Target, acyl carrier protein from Campylobacter: MKEVKQFFEKIGRSDIDETVDNLIEGGVLDSIEIMNLIQEIEAYYEFLINFDYITPENFRNFQTINIMLKNIKENN

Starting antibody Fv: VH: QVQLVQSGAEVKKPGSSVKVSCKASGGTFSDYAYHWVRQAPGQGLEWIGRIIPIFGLINYNQKFKGRATITADKSTSTAYMELSSLRSEDTAVYYCARWPLNQIIGLQYWGQGTLVTVSS VL: QIQLTQSPSSLSASVGDRVTITCSASSSINRLYWYQQKPGKAPKAWIYYTDNLESGVPSRFSGSGSGTDYTLTISSLQPEDFATYYCQQHSSLYATFGGGTKVEIK

Computed backbone of the complex, before any changes:
């Protein structure tokens, strides 16, 4: 949760926190913001996110992003 | 081998519309962002817009908002760009290009281009 | 939207010369890309994220910059480097290209 917040801060979206839902389907993030978010995550952890994880379901909110990151770390 | 194959050249009258297709092969269609870029004869590159099919997210250059429509069809691995209310100034080669969602490498893969000529 | 101004619009230089092309942004950006285009061909990705060479790009090419000012440099110009070079940014809701710099070899 703390790590996920800093990724949003780095892409210029400090307005987004753990209370915000429907990041994709709710139109909260646009196309460049989601790509920037993916790139900040990859830079921080120094790995590539496998395409199988790049889904609307995994990027729905802070909790789903955090679960996705936990699963990636456990499988790497 | 990644390939982007575009539909053939078109000659259009002012006021009509054109829809250019871009069929992707190699890799999974939904793993990429798809961009449309045009180049008028003797001119530079002009970005039209982008679609990220897996997220259903689309952005347009403000210059084309209201005239350009970008879509994707996962079942055929094809991206589309439609430009309406054509003018002679829209005569250009239209390119599709794609960018993997998990890399910072830019637009590595480009289609061959589609010449659209708008003349009366 | 962010505008990119490339300078010069064209240049002519001799084989072996050092060539520098600039790209200036109307406001600060953090991701700049360069593309090479030869006549009649689609553009090729050349330099990504300011200073990383794409696969197959010769080491005589380099990129640098930050904020609003970015450069592409060719340390020793070769005949195959005849092309137009475009900068592109992705640090906003839009992508934009610079106007291009045509490199001609004397």
């Amino acid at each position: 949760m703390k790590e996920v917040k800093q990724f949003f801060e780095k892409i210029g979206r400090s307005d987004i926190d753990e209370t915000v839902d429907n990041l994709i389907e709710g139109g909260v993030l646009d196309s460049i913001e989601i790509m920037n978010l993916i790139q900040e995550i990859e830079a921080y952890y120094e790995f590539l996110i496998n395409f199988d994880y790049i889904t609307p379901e995994n990027f729905r909110n802070f909790q789903t992003i955090n679960i996705m990151l936990k699963n990636i770390k456990e499988n790497n | 081998q990644v390939q982007l194959v575009q539909s053939g050249a078109e000659v259009k009258k002012p006021g009509s519309s054109v829809k250019v297709s871009c069929k992707a092969s190699g890799g999974t269609f939904s793993d990429y962002a798809y961009h449309w870029v045009r180049q008028a004869p003797g001119q530079g590159l002009e970005w039209i817009g982008r679609i990220i099919p897996i997220f259903g997210l689309i952005n347009y250059n403000q210059k084309f908002k209201g005239r350009a429509t970008i879509t994707a069809d996962k079942s055929t691995s094809t991206a589309y760009m439609e430009l309406s209310s054509l003018r002679s100034e829209d005569t250009a080669v239209y390119y599709c290009a794609r960018w993997p969602l998990n890399q910072i490498i830019g637009l590595q893969y480009w289609g061959q281009g589609t010449l659209v000529t708008v003349s009366s | 939207q962010i505008q990119l101004t490339q300078s010069p619009s064209s240049l002519s230089a001799s084989v072996g010369d050092r060539v520098t092309i600039t790209c200036s942004a109307s406001s600060s950006i953090n991701r700049l890309y360069w593309y090479q285009q030869k006549p009649g061909k689609a553009p090729k990705a050349w330099i990504y994220y300011t200073d990383n060479l794409e696969s197959g790009v010769p080491s005589r090419f380099s990129g640098s910059g930050s904020g609003t000012d970015y450069t592409l440099t060719i340390s020793s110009l070769q005949p195959e480097d005849f092309a137009t070079y475009y900068c592109q940014q992705h640090s906003s809701l839009y992508a934009t290209f610079g106007g291009g710099t045509k490199v001609e070899i004397k």

The site is largely helical, spanning target Asp30 to Glu40 and a mostly hydrophobic patch that includes Ile24, Phe51, Ile54, Pro56 and Phe59. HC and LC mark the antibody's heavy and light chain residues, numbered sequentially along each chain. All structures and binding effects here are computed, not measured.

## Variant 1

Q: What do LC I29V and LC H90L mean for target engagement?

A: Predicted engagement is far weaker than in the starting design. Beforehand, LC Ile29 makes no lasting contact, and LC His90 only grazes target Ile32 and Asn36. The variant cannot be placed reliably, and these sparse contacts do not explain why.

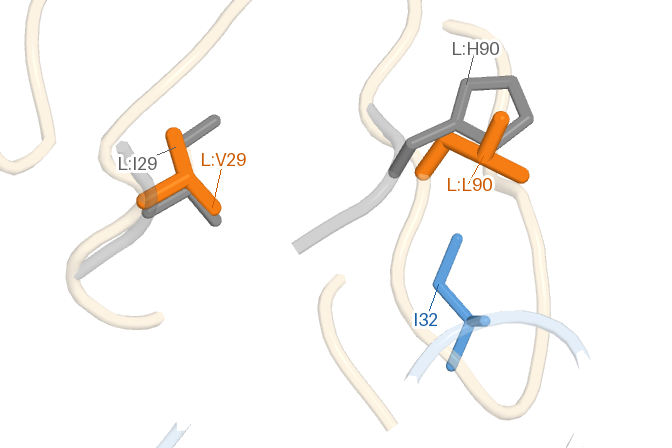
LC H90L and LC I29V overlaid on the earlier pose with target Ile32, showing old side chains in gray, new ones in orange and target residues in blue. Only one of the repeated predictions is pictured each time, with dashes for its possible hydrogen bonds; the description keeps to bonds found in a majority of the models.

## Variant 2

Q: Do HC F55L and HC N102Y favour or disfavour binding?

A: They strongly disfavour predicted binding. HC Phe55 lies against target Ile24, Ile34, Ile54, Thr55, Pro56 and Phe59, while HC Asn102 hydrogen-bonds to the backbone of target Ile49. No dependable pose emerges. Leucine may underfill the patch, or tyrosine may forfeit the bond.

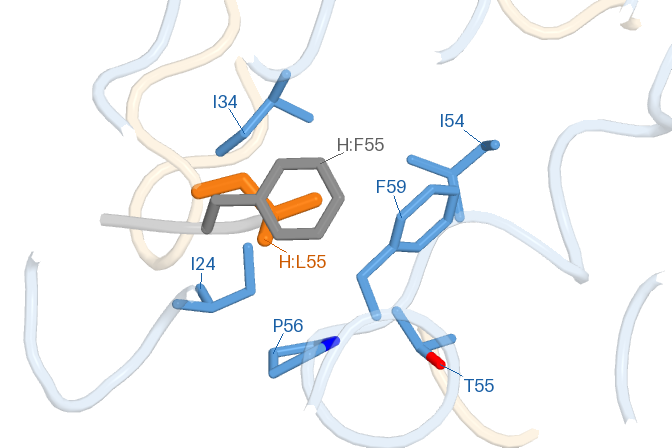
HC F55L with target Ile24, Ile34, Pro56 and Phe59.

## Variant 3

Q: Is binding gained or reduced with HC L57Y and HC I104R?

A: Greatly reduced, by prediction. HC Leu57 rests on target Asp30, Ser31 and Ile34, and HC Ile104 on target Gln39. Either larger replacement might crowd the interface, but the variant's placement is too uncertain to tell.

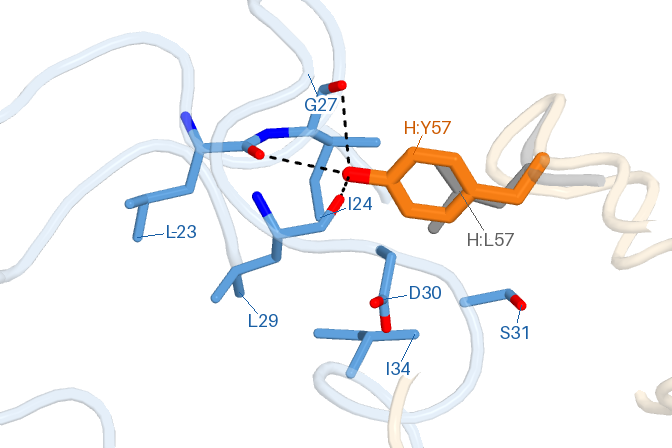
HC L57Y with target Ile24, Asp30, Ser31 and Ile34.

## Variant 4

Q: With HC A33D and HC L57I, does binding match, exceed or fall short of the running best?

A: It is predicted to fall far short. HC Ala33 touches target Met35, and HC Leu57 lies against target Asp30, Ser31 and Ile34. No convincing complex results. Aspartate may be costly to bury against methionine, though isoleucine's branching could also matter.

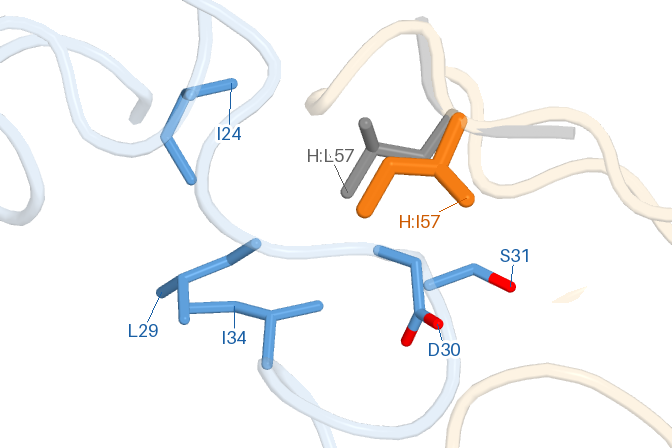
HC L57I overlaid on the earlier pose, with target Asp30, Ser31 and Ile34.

## Variant 5

Q: True or false: HC R50H with LC I29V changes binding very little.

A: False; predicted binding improves, and both changes enter the running best. HC His50 keeps arginine's hydrogen bond to target Ser31 and contact with Ile32, and also packs against Ser31. The compact ring may fit better here. LC position 29 has no steady contact before or after, though an indirect effect is possible.

Elsewhere, LC Arg31 gains a salt bridge to target Glu40 and packing on Asn36. LC His90 now meets target Met35, while HC Pro100 leaves target Phe51.

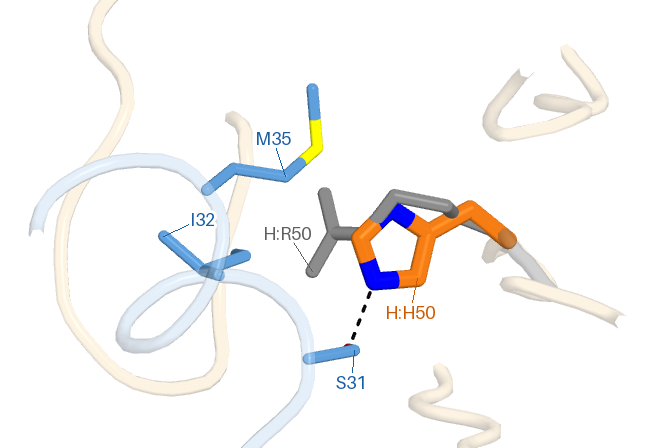
HC R50H with target Ser31, Ile32 and Met35.

## Variant 6

Q: What consequence do HC F55K and LC R31N have for engagement?

A: Much weaker engagement is expected, with no trustworthy pose. Lysine brings charge to the hydrophobic patch that HC Phe55 covers. LC Arg31 bonds to target Gln39 and Glu40, and neutral asparagine cannot keep the salt bridge. Either could be responsible.

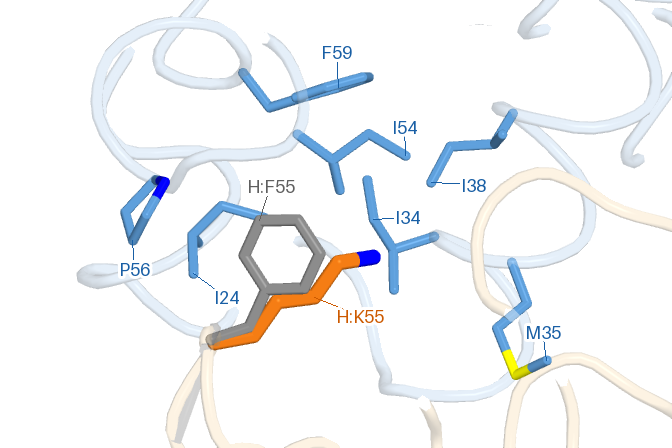
HC F55K overlaid on the earlier pose, with target Ile24, Ile34, Ile54 and Phe59.

## Variant 7

Q: Is binding favoured or disfavoured by HC L57G and HC N102L?

A: Heavily disfavoured, as modelled, and the pose is unresolved. Glycine removes the side chain touching target Ser31, and leucine's side chain cannot replace asparagine's hydrogen bond to target Ile49. Both losses plausibly contribute.

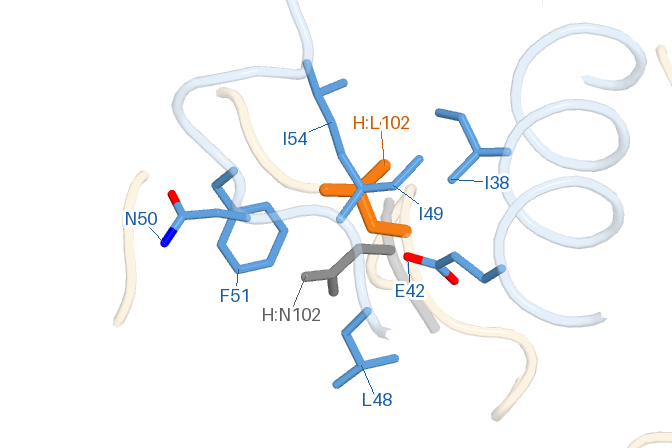
HC N102L overlaid on the earlier pose, with target Ile49, Phe51 and Ile54.

## Variant 8

Q: Do HC L57K and HC N102I bring a gain or a reduction in binding?

A: A large predicted reduction, without a reliable complex. Lysine puts a charge where leucine meets target Ser31. Isoleucine lacks the amide that bonds to target Ile49, which may account for part of the loss.

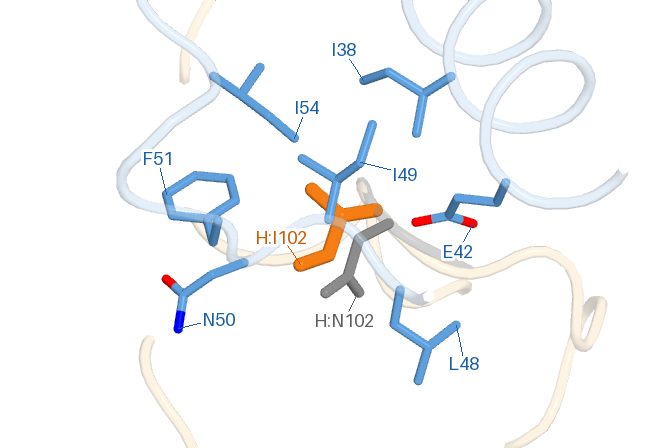
HC N102I with target Ile49, Phe51 and Ile54.

## Variant 9

Q: Does the variant with HC N102V and LC L93Y retain, exceed or fall short of the running best's binding?

A: Its computed binding falls short. HC Val102 packs against target Ile49, Phe51 and Ile54 but loses the backbone hydrogen bond, suggesting that packing is a poor substitute. LC Leu93 brushes target Asp30 and Ile32, whereas tyrosine brushes only Ile32. HC Leu101 also loses contact with target Met35.

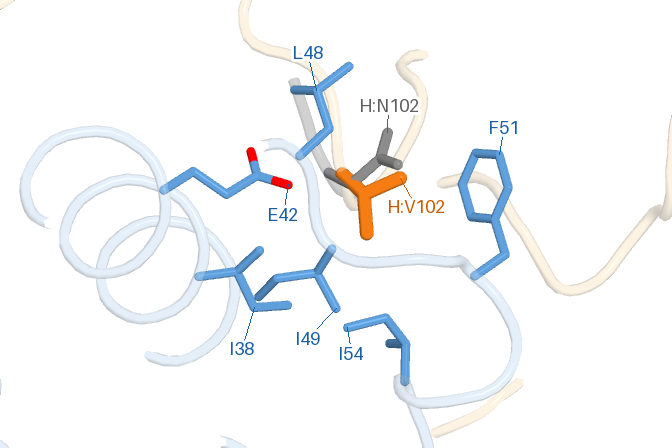
HC N102V with target Ile49, Phe51 and Ile54.

## Variant 10

Q: True or false: LC H90L with LC L93H leaves binding much the same.

A: False; modelled binding improves, and both changes carry forward. Where leucine only skimmed the surface, LC His93 hydrogen-bonds to target Asp30 and packs against Glu33. A polar ring plausibly suits this acidic spot.

LC Leu90 keeps histidine's contact with target Ile32 but gives up Met35 and a hydrogen bond to Asn36. HC Leu101 also leaves target Met35. Neither change can take sole credit, and Variant 1 suggests that LC Leu90 with LC Val29 depends on context.

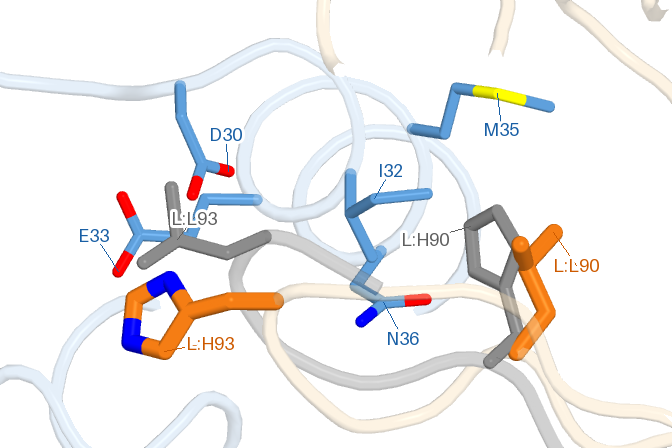
LC H90L and LC L93H with target Asp30, Ile32, Glu33, Met35 and Asn36.

## Variant 11

Q: How should HC N59P and LC L90Y affect engagement?

A: It is predicted to weaken sharply. HC Pro59 packs against target Ser31 and Ile32, which asparagine only grazed, and LC Tyr90 keeps leucine's contact with target Ile32. Hydrogen bonds even appear elsewhere, so the contacts do not explain the loss. Backbone strain from proline or crowding by tyrosine might.

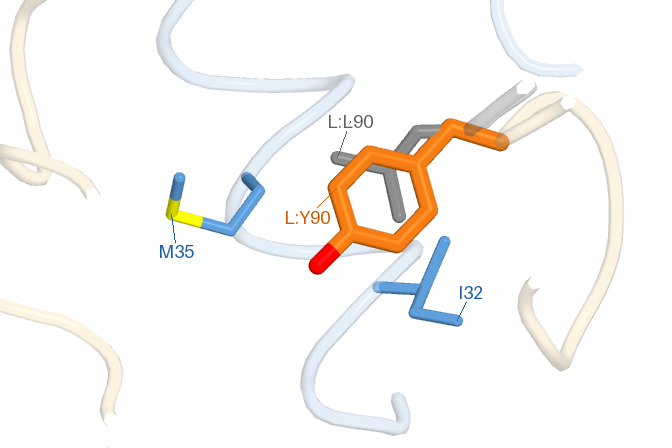
LC L90Y with target Ile32 and Met35.

## Variant 12

Q: Do HC F55L and HC L57F work for or against binding?

A: Strongly against it, by prediction. HC Leu55 loses the ring's contacts with target Ile24 and Phe59. HC Phe57 keeps target Ile24 and Ser31 and adds Ile34, but a ring there apparently cannot stand in for HC Phe55.

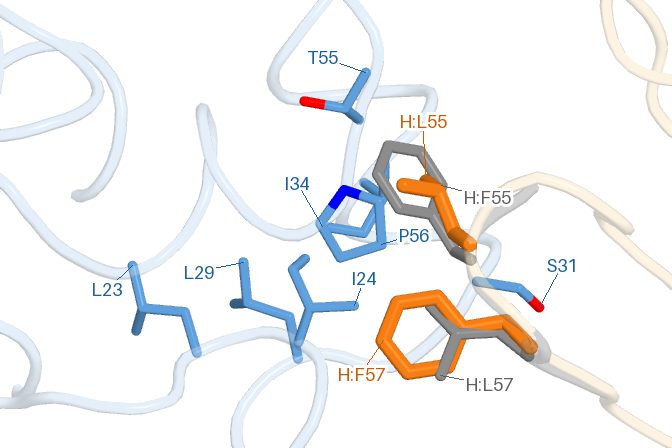
HC F55L and HC L57F with target Ile24, Ser31, Ile34 and Pro56.

## Variant 13

Q: Is binding gained or reduced with HC H50L and LC S91Y?

A: Neither; predicted binding is about the same, and the running best stays. HC Leu50 still packs against target Ser31 and Ile32 without histidine's hydrogen bond, hinting that fit matters more than that bond. LC Ser91 grazes target Asn36, and tyrosine reaches more residues just as lightly.

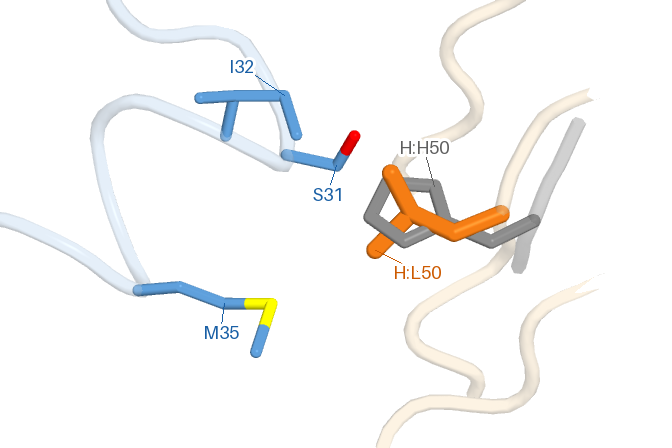
HC H50L with target Ser31, Ile32 and Met35.

## Variant 14

Q: With HC H50R and LC V29I, does binding match, exceed or trail the running best?

A: It is computed to trail far behind. HC Arg50 keeps contact with target Ser31 and Ile32 and adds Met35, but loses the Ser31 hydrogen bond. LC position 29 still has no steady contact. Nearby HC Leu57 and HC Asn59 gain contacts, so arginine may be shifting the loop's fit.

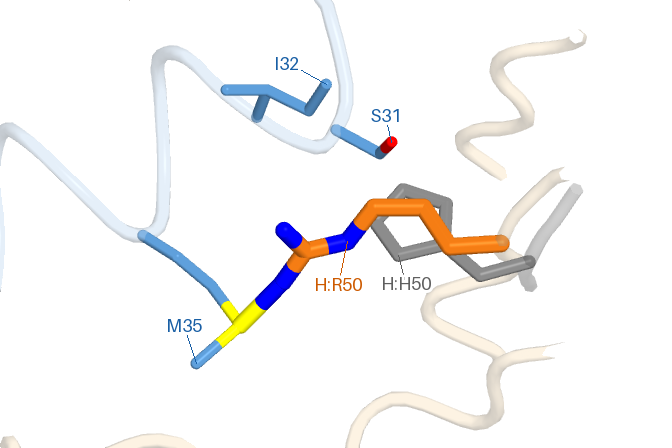
HC H50R with target Ser31, Ile32 and Met35.

## Variant 15

Q: True or false: HC H50R with HC I58V hardly alters binding.

A: False; predicted binding deteriorates greatly. HC Arg50 hydrogen-bonds to target Ser31 here, so a missing bond cannot explain both arginine results. HC Val58 loses isoleucine's faint contact with target Ser31, and HC Ala33 leaves target Met35. Arginine's length or charge is a plausible cause, though it is never tested alone.

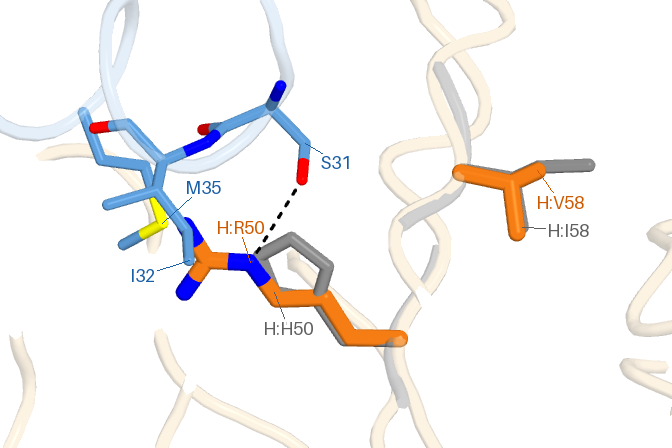
HC H50R and HC I58V with target Ser31, Ile32 and Met35.

## What the target wants

The overall best is Variant 10, carrying HC R50H, LC I29V, LC H90L and LC L93H. It has a confidently modelled interface and is predicted to bind far better than the start.

Final design: VH: QVQLVQSGAEVKKPGSSVKVSCKASGGTFSDYAYHWVRQAPGQGLEWIGHIIPIFGLINYNQKFKGRATITADKSTSTAYMELSSLRSEDTAVYYCARWPLNQIIGLQYWGQGTLVTVSS VL: QIQLTQSPSSLSASVGDRVTITCSASSSVNRLYWYQQKPGKAPKAWIYYTDNLESGVPSRFSGSGSGTDYTLTISSLQPEDFATYYCQQLSSHYATFGGGTKVEIK

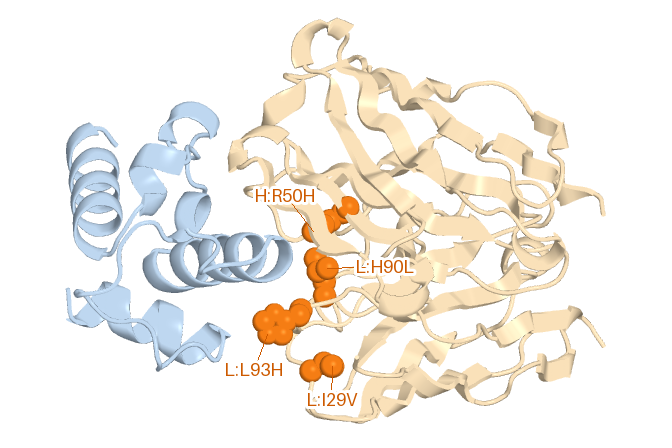
The final complex, with the target pale blue, the binder pale orange and side chains that differ from the start as orange spheres.

Because every change is paired with another, preferences at single positions are inferences. The predictions favour phenylalanine at HC 55 on the hydrophobic patch, asparagine at HC 102 for the backbone of target Ile49, and histidine or perhaps leucine at HC 50 beside target Ser31 and Ile32. They also favour LC His93 and LC Arg31 facing target Asp30 and Glu40 respectively, with HC Ala33, HC Leu57 and, in this setting, LC Leu90 providing nonpolar packing.

They weigh against arginine at HC 50, charge at HC 33 or HC 55, a smaller side chain at HC 55, and hydrophobic replacements for HC Asn102.